Client: The target is a SnoaL-like domain from Arachnia propionica.

Target sequence: MSDFRRKLAEFFDAENRRDWDNYREFLHPQVEWVLEEDVIKGRERYCETIVAAYAQSASRFRMHQMLEFEDGRRIATLLVDTDGRRSLDIFEFEDGLIRREWEYLLGCGADWNGRSLSYGRGQEDAGEIPL

Starting antibody Fv, numbered sequentially along each chain: VH: EVQLVQSGAEVKKPGASVKVSCKASGYKFTLLDMHWVRQAPGQGLEWIGGIYFVIEKIKYRQKFQGRVTMTADTSTSTVYMELSSLRSEDTAVYYCARGMPLNGWYKLYPPLEVWGQGTLVTVSS VL: DVQVTQSPSSLSASVGDRVTITCRSSQSLLDGRDINDLSWYLHKPGKAPQLLIYEASKRASGVPDRFSGSGSGTDFTLTISSLQPEDFATYYCMQNRKKIYTFGQGTKVEIK

Consultant: Every structure and every effect on binding here comes from computational prediction, not from measurement.

Client: What does heavy W105Y, in CDR-H3, do?

Consultant: Predicted affinity is about the same, so the starting design remains the baseline. Tryptophan rests against target D81 and L105, whereas tyrosine lies against target R85. One aromatic contact may make up for the others.

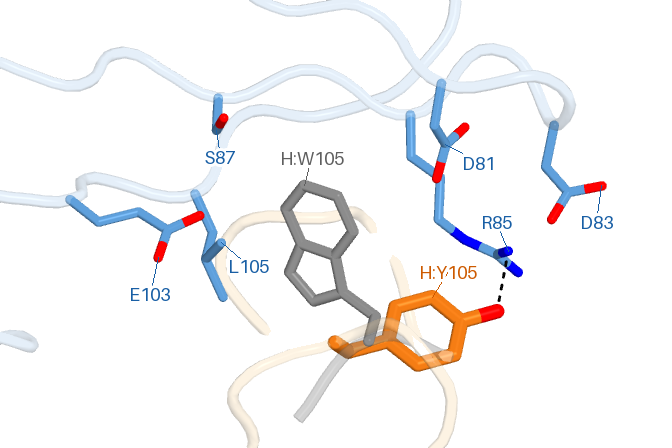
Heavy W105Y near target D81, R85 and L105, with the old side chain gray, the new one orange and target residues blue. The close-ups each come from a single predicted structure, whose polar contacts are dashed; only those that persist from model to model count as bonds in the text.

Client: And heavy I55V, in CDR-H2?

Consultant: This swap is expected to help, and the mutant becomes the baseline. Both side chains touch target D38, so the local contact doesn't explain the gain. Elsewhere, heavy W105 picks up target R85, heavy Y106 target T49, and light R33 target L106, while heavy L102 leaves target A53.

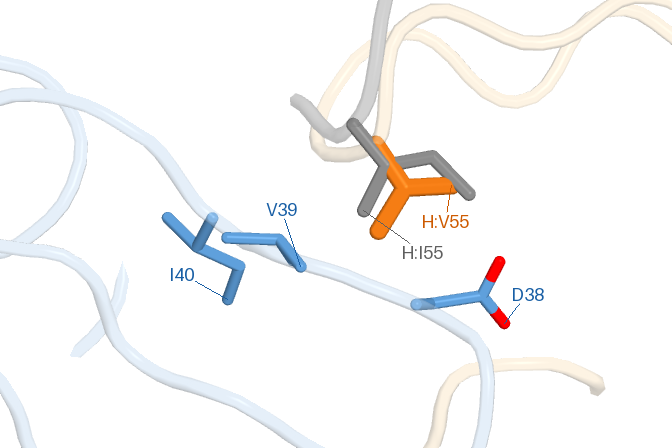
Heavy I55V beside target D38, V39 and I40.

Client: What about heavy Y106V, in CDR-H3?

Consultant: Predicted affinity rises, and the swap is kept. Tyrosine lies against target L35, I40 and T49; valine meets target W33 and T49. A compact hydrophobic group may fit this largely nonpolar patch more easily. Heavy L102 also regains target A53, though heavy V54 loses target R45 and light R33 loses target L106.

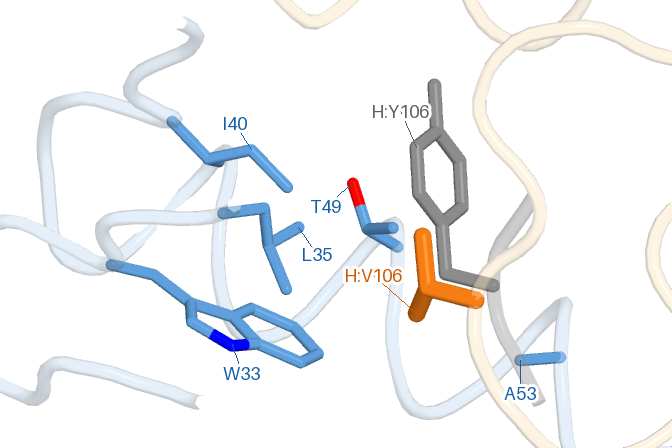
Heavy Y106V among target W33, L35, I40 and T49.

Client: How does heavy L31H, in CDR-H1, fare?

Consultant: The calculation disfavors it, so leucine stays. Histidine keeps leucine's contact with target E48 and adds target A52, but the salt bridge from heavy K28 to target E48 disappears. That loss may outweigh the added contact.

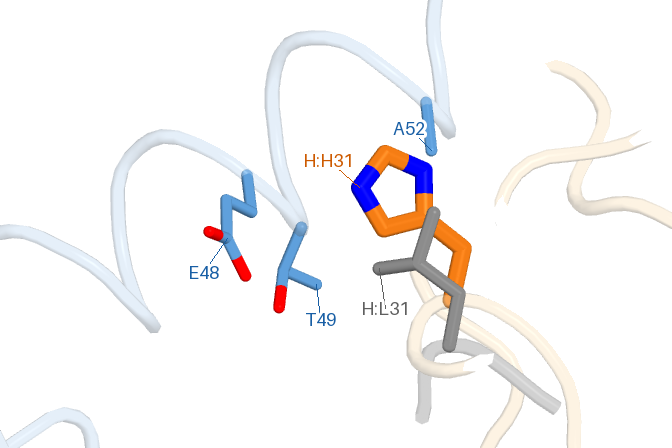
Heavy L31H beside target E48, T49 and A52.

Client: What happens with light D34S, in CDR-L1?

Consultant: Little change is predicted, and the baseline stands. Aspartate hydrogen-bonds to the backbone of target C108, while serine makes no lasting contact. That bond appears to contribute little.

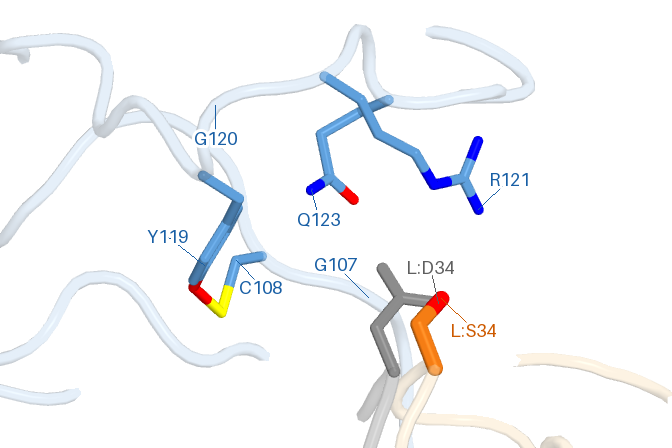
Light D34S near target G107 and C108.

Client: Take heavy V54W + heavy G104P + light R33E, across CDR-H2, CDR-H3 and CDR-L1.

Consultant: Predicted affinity falls sharply, and none is kept. Heavy W54 touches target I40 just as valine does. Light E33 retains arginine's contact with target L105, reaches target G107 and forms a salt bridge with target R85. Heavy P104 presses against target Y54 and S57 but loses glycine's backbone hydrogen bond to target A53. Proline restricts the backbone and has no amide hydrogen, making it a plausible cause, though this mutant doesn't separate the swaps.

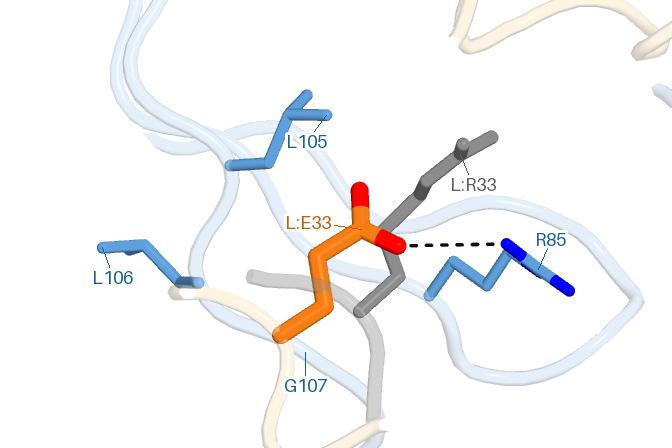
Light R33E with target R85, L105 and G107.

Client: And heavy F53E + G104M + W105L, in CDR-H2 and CDR-H3?

Consultant: That combination is expected to hurt badly and is dropped. Heavy position 53 only grazes target R45 either way. Methionine trades glycine's backbone bond for contacts with target Y54, F61 and D81. In this baseline, heavy W105 hydrogen-bonds to target Y54 and D81 and covers a broad patch including target F61, R85, E103 and L105; leucine retains only target L105. Heavy K28 also loses its salt bridge, while heavy L31 gains target T49. Any of the losses could matter.

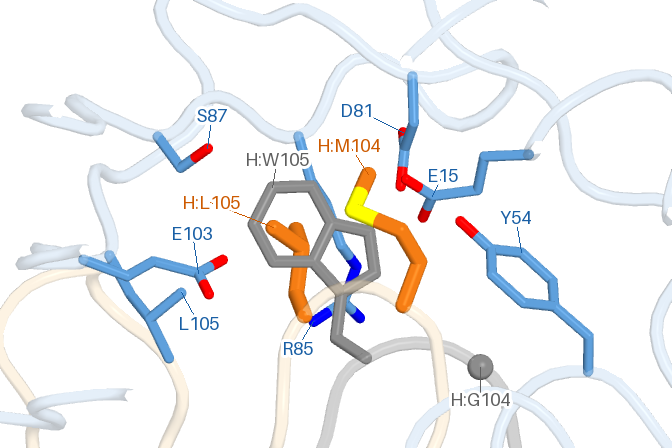
Heavy G104M + W105L near target Y54, D81, R85 and L105.

Client: What does heavy L108W do in CDR-H3?

Consultant: It is predicted to diminish binding, so the baseline is unchanged. Leucine nestles against target L35 and D38, whereas tryptophan finds no stable contact. The large ring probably cannot fit where leucine sits.

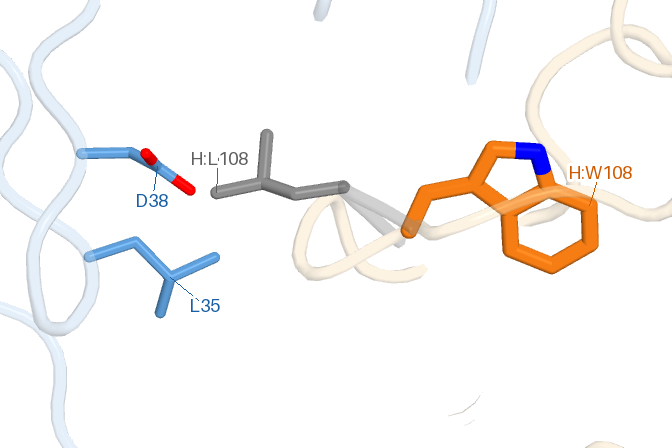
Heavy L108W beside target L35 and D38.

Client: How about light D34Q?

Consultant: The calculation is essentially indifferent, and aspartate stays. Like serine, glutamine gives up the bond to target C108 without replacing it, again suggesting that this bond is dispensable.

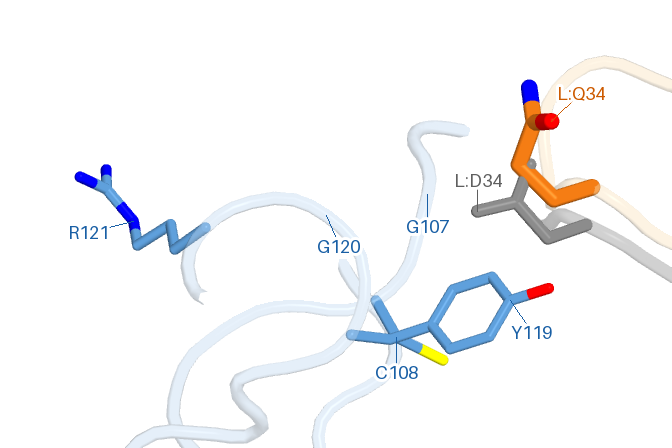
Light D34Q near target G107 and C108.

Client: And heavy K28F, in CDR-H1?

Consultant: Predicted affinity falls, so lysine is retained. Its positive charge pairs with target E48, while phenylalanine has no consistent partner. Heavy V54 gains contact with target R45, apparently too little to compensate. As with heavy L31H, the decline accompanies loss of this salt bridge.

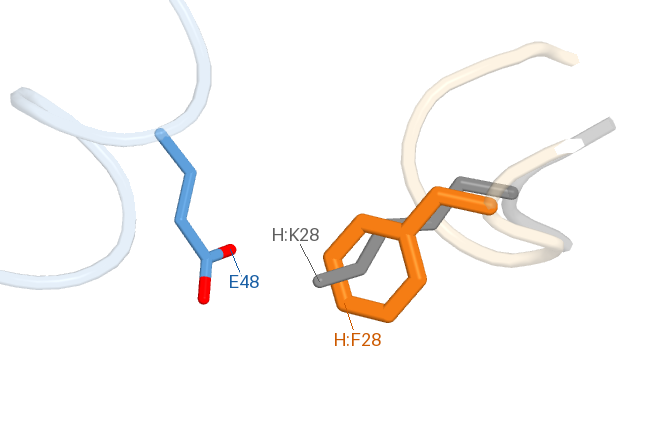
Heavy K28F with target E48.

Client: What if heavy V55I restores the isoleucine?

Consultant: Predicted binding holds level, and the baseline keeps valine. Either residue touches target D38, although heavy K57 loses its hydrogen bond to the backbone of target E37 in this mutant. Valine's earlier advantage seems to depend on the surrounding sequence.

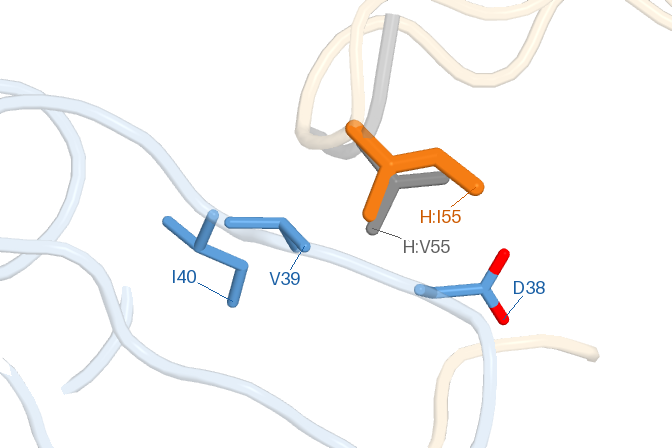
Heavy V55I beside target D38, V39 and I40.

Client: What about heavy G104V alone?

Consultant: It is disfavored by the calculation, and glycine stays. Valine preserves the backbone bond to target A53 and adds contacts with target Y54 and S57's neighbor in the loop, S59, yet heavy L102 loses target A53. Keeping the bond is evidently insufficient; a side chain here may disturb how CDR-H3 settles.

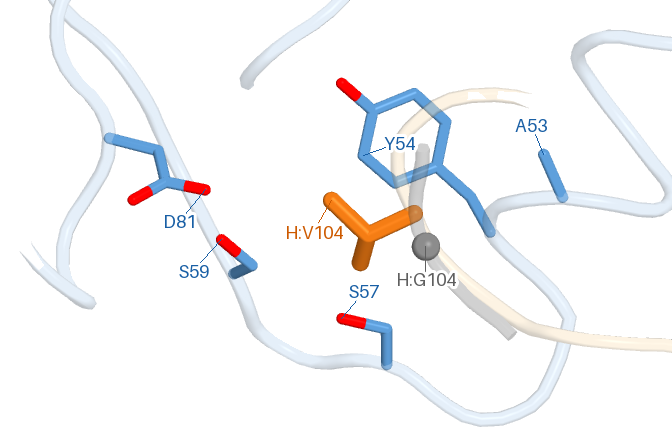
Heavy G104V among target A53, Y54 and S59.

Client: How does heavy W105Y fare on the present baseline?

Consultant: Here it is predicted to boost binding and is carried forward. Tyrosine leans on target R85, giving up tryptophan's hydrogen bonds and broad footprint. Light D34 gains target G107, and heavy K57 loses its bond to target E37. These contacts don't explain the gain. The same swap is neutral before heavy I55V + Y106V, so the smaller neighbor at heavy 106 may matter.

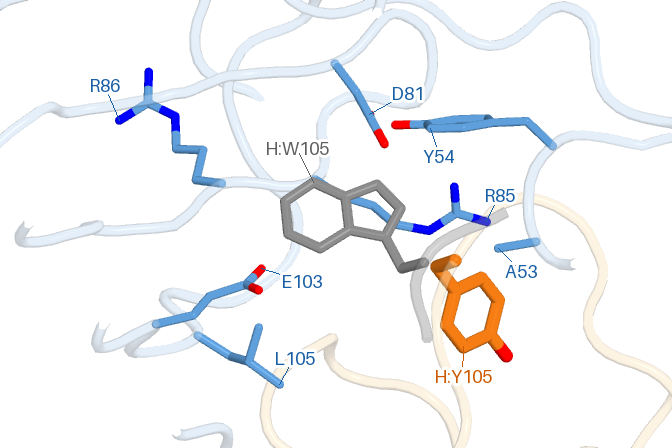
Heavy W105Y with target Y54, D81, R85 and L105.

Client: And heavy Y105I?

Consultant: That is expected to hurt, so tyrosine remains. Isoleucine only brushes target A53 and R85, suggesting that a flat ring lies against the arginine better than a branched chain does. Light D34 also loses target G107, while heavy K57 recovers its bond to target E37.

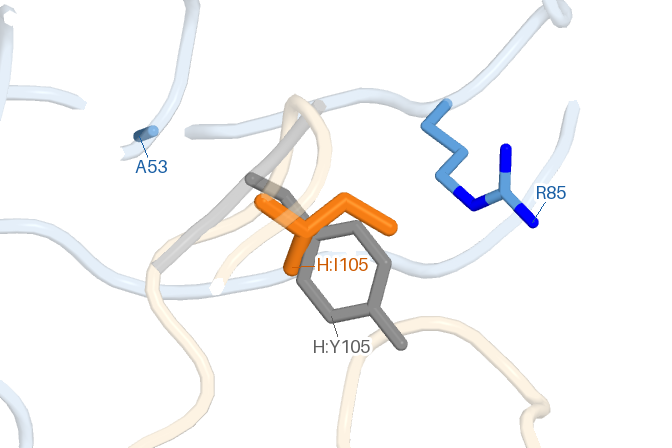
Heavy Y105I near target A53 and R85.

Client: What comes of heavy L102W, in CDR-H3?

Consultant: Predicted affinity hardly moves, and leucine stays. Tryptophan keeps the contacts with target A52 and A53 and extends along the helix to target T49. Heavy K57 regains its bond to target E37, but light D34 lets go of target G107 and C108. The bulk seems tolerated without net benefit.

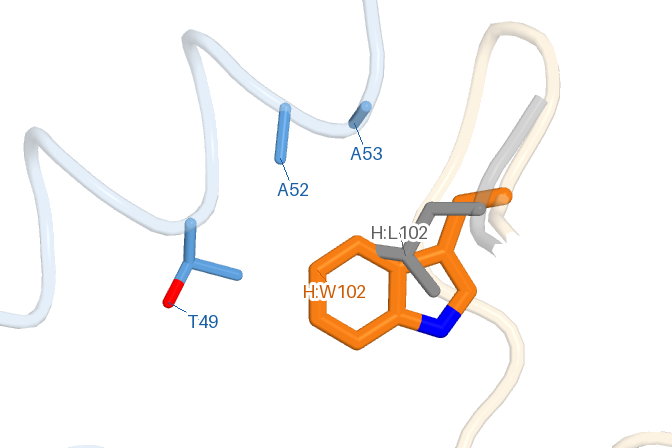
Heavy L102W beside target T49, A52 and A53.

Client: And heavy D33P + V55I + E56D, in CDR-H1 and CDR-H2?

Consultant: The calculation favors this mutant, which becomes the baseline. Heavy E56 only skims target R45, whereas the shorter aspartate forms a salt bridge with it. Heavy position 33 has no persistent target contact before or after, and heavy 55 stays against target D38. Heavy V54 gains a backbone hydrogen bond to target R45, heavy K57 bonds to target E37, and heavy N103 meets target S57, while light D34 loses target G107. Better seating of CDR-H2 is plausible, but no single swap can take the credit.

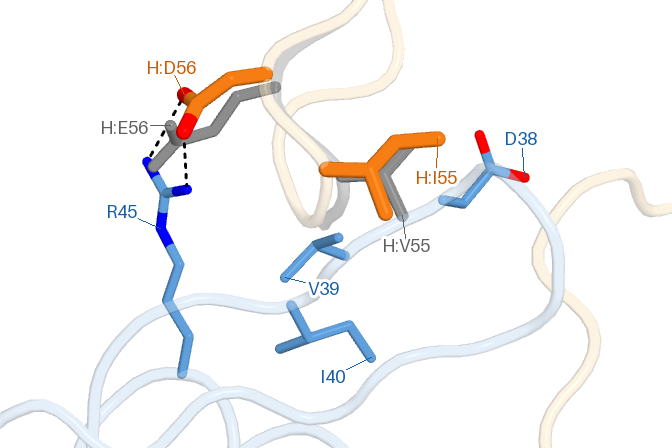
Heavy V55I + E56D with target D38, I40 and R45.

Client: Which design ranks highest overall?

Consultant: That mutant, with predicted binding far better than the start's. It carries heavy D33P + E56D + W105Y + Y106V, with heavy 55 back at isoleucine and the light chain unchanged.

Its sequence: VH: EVQLVQSGAEVKKPGASVKVSCKASGYKFTLLPMHWVRQAPGQGLEWIGGIYFVIDKIKYRQKFQGRVTMTADTSTSTVYMELSSLRSEDTAVYYCARGMPLNGYVKLYPPLEVWGQGTLVTVSS VL: DVQVTQSPSSLSASVGDRVTITCRSSQSLLDGRDINDLSWYLHKPGKAPQLLIYEASKRASGVPDRFSGSGSGTDFTLTISSLQPEDFATYYCMQNRKKIYTFGQGTKVEIK

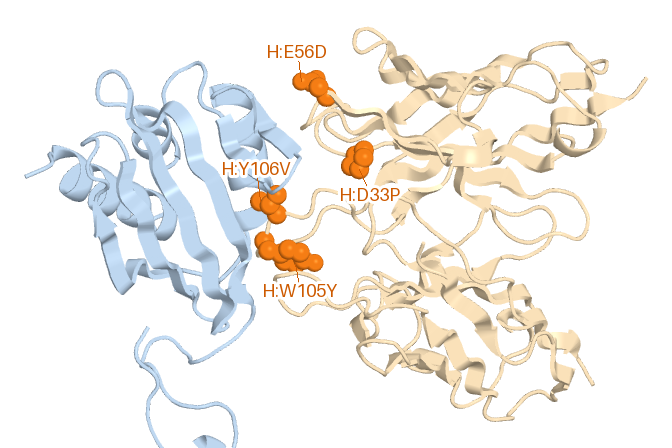
The whole final complex, with the target pale blue, the binder pale orange and side chains that differ from the start as orange spheres.

Client: So what does this target want from a binder?

Consultant: The predictions favor complementary charges around compact hydrophobic residues. Heavy K28 pairs with target E48, heavy K57 and light K99 engage the acidic patch at target E37 and D38, heavy D56 meets target R45, and light R33 meets target E103. Of these, only heavy K28 is supported by a swap made alone.

For packing, they favor leucine at heavy 31 and 108, valine at heavy 106, and an aromatic ring at heavy 105. Tyrosine is preferred there alongside heavy V106, although it holds no firm target contact in the final complex. Heavy 104 is best left as glycine, with its backbone bonded to target A53.

Heavy 55, heavy 102 and light 34 tolerate the alternatives tried. The calculation argues against losing the salt bridge to target E48, adding a side chain at heavy 104, putting an aliphatic residue at heavy 105, or placing tryptophan at heavy 108. More contacts alone do not mean higher predicted affinity.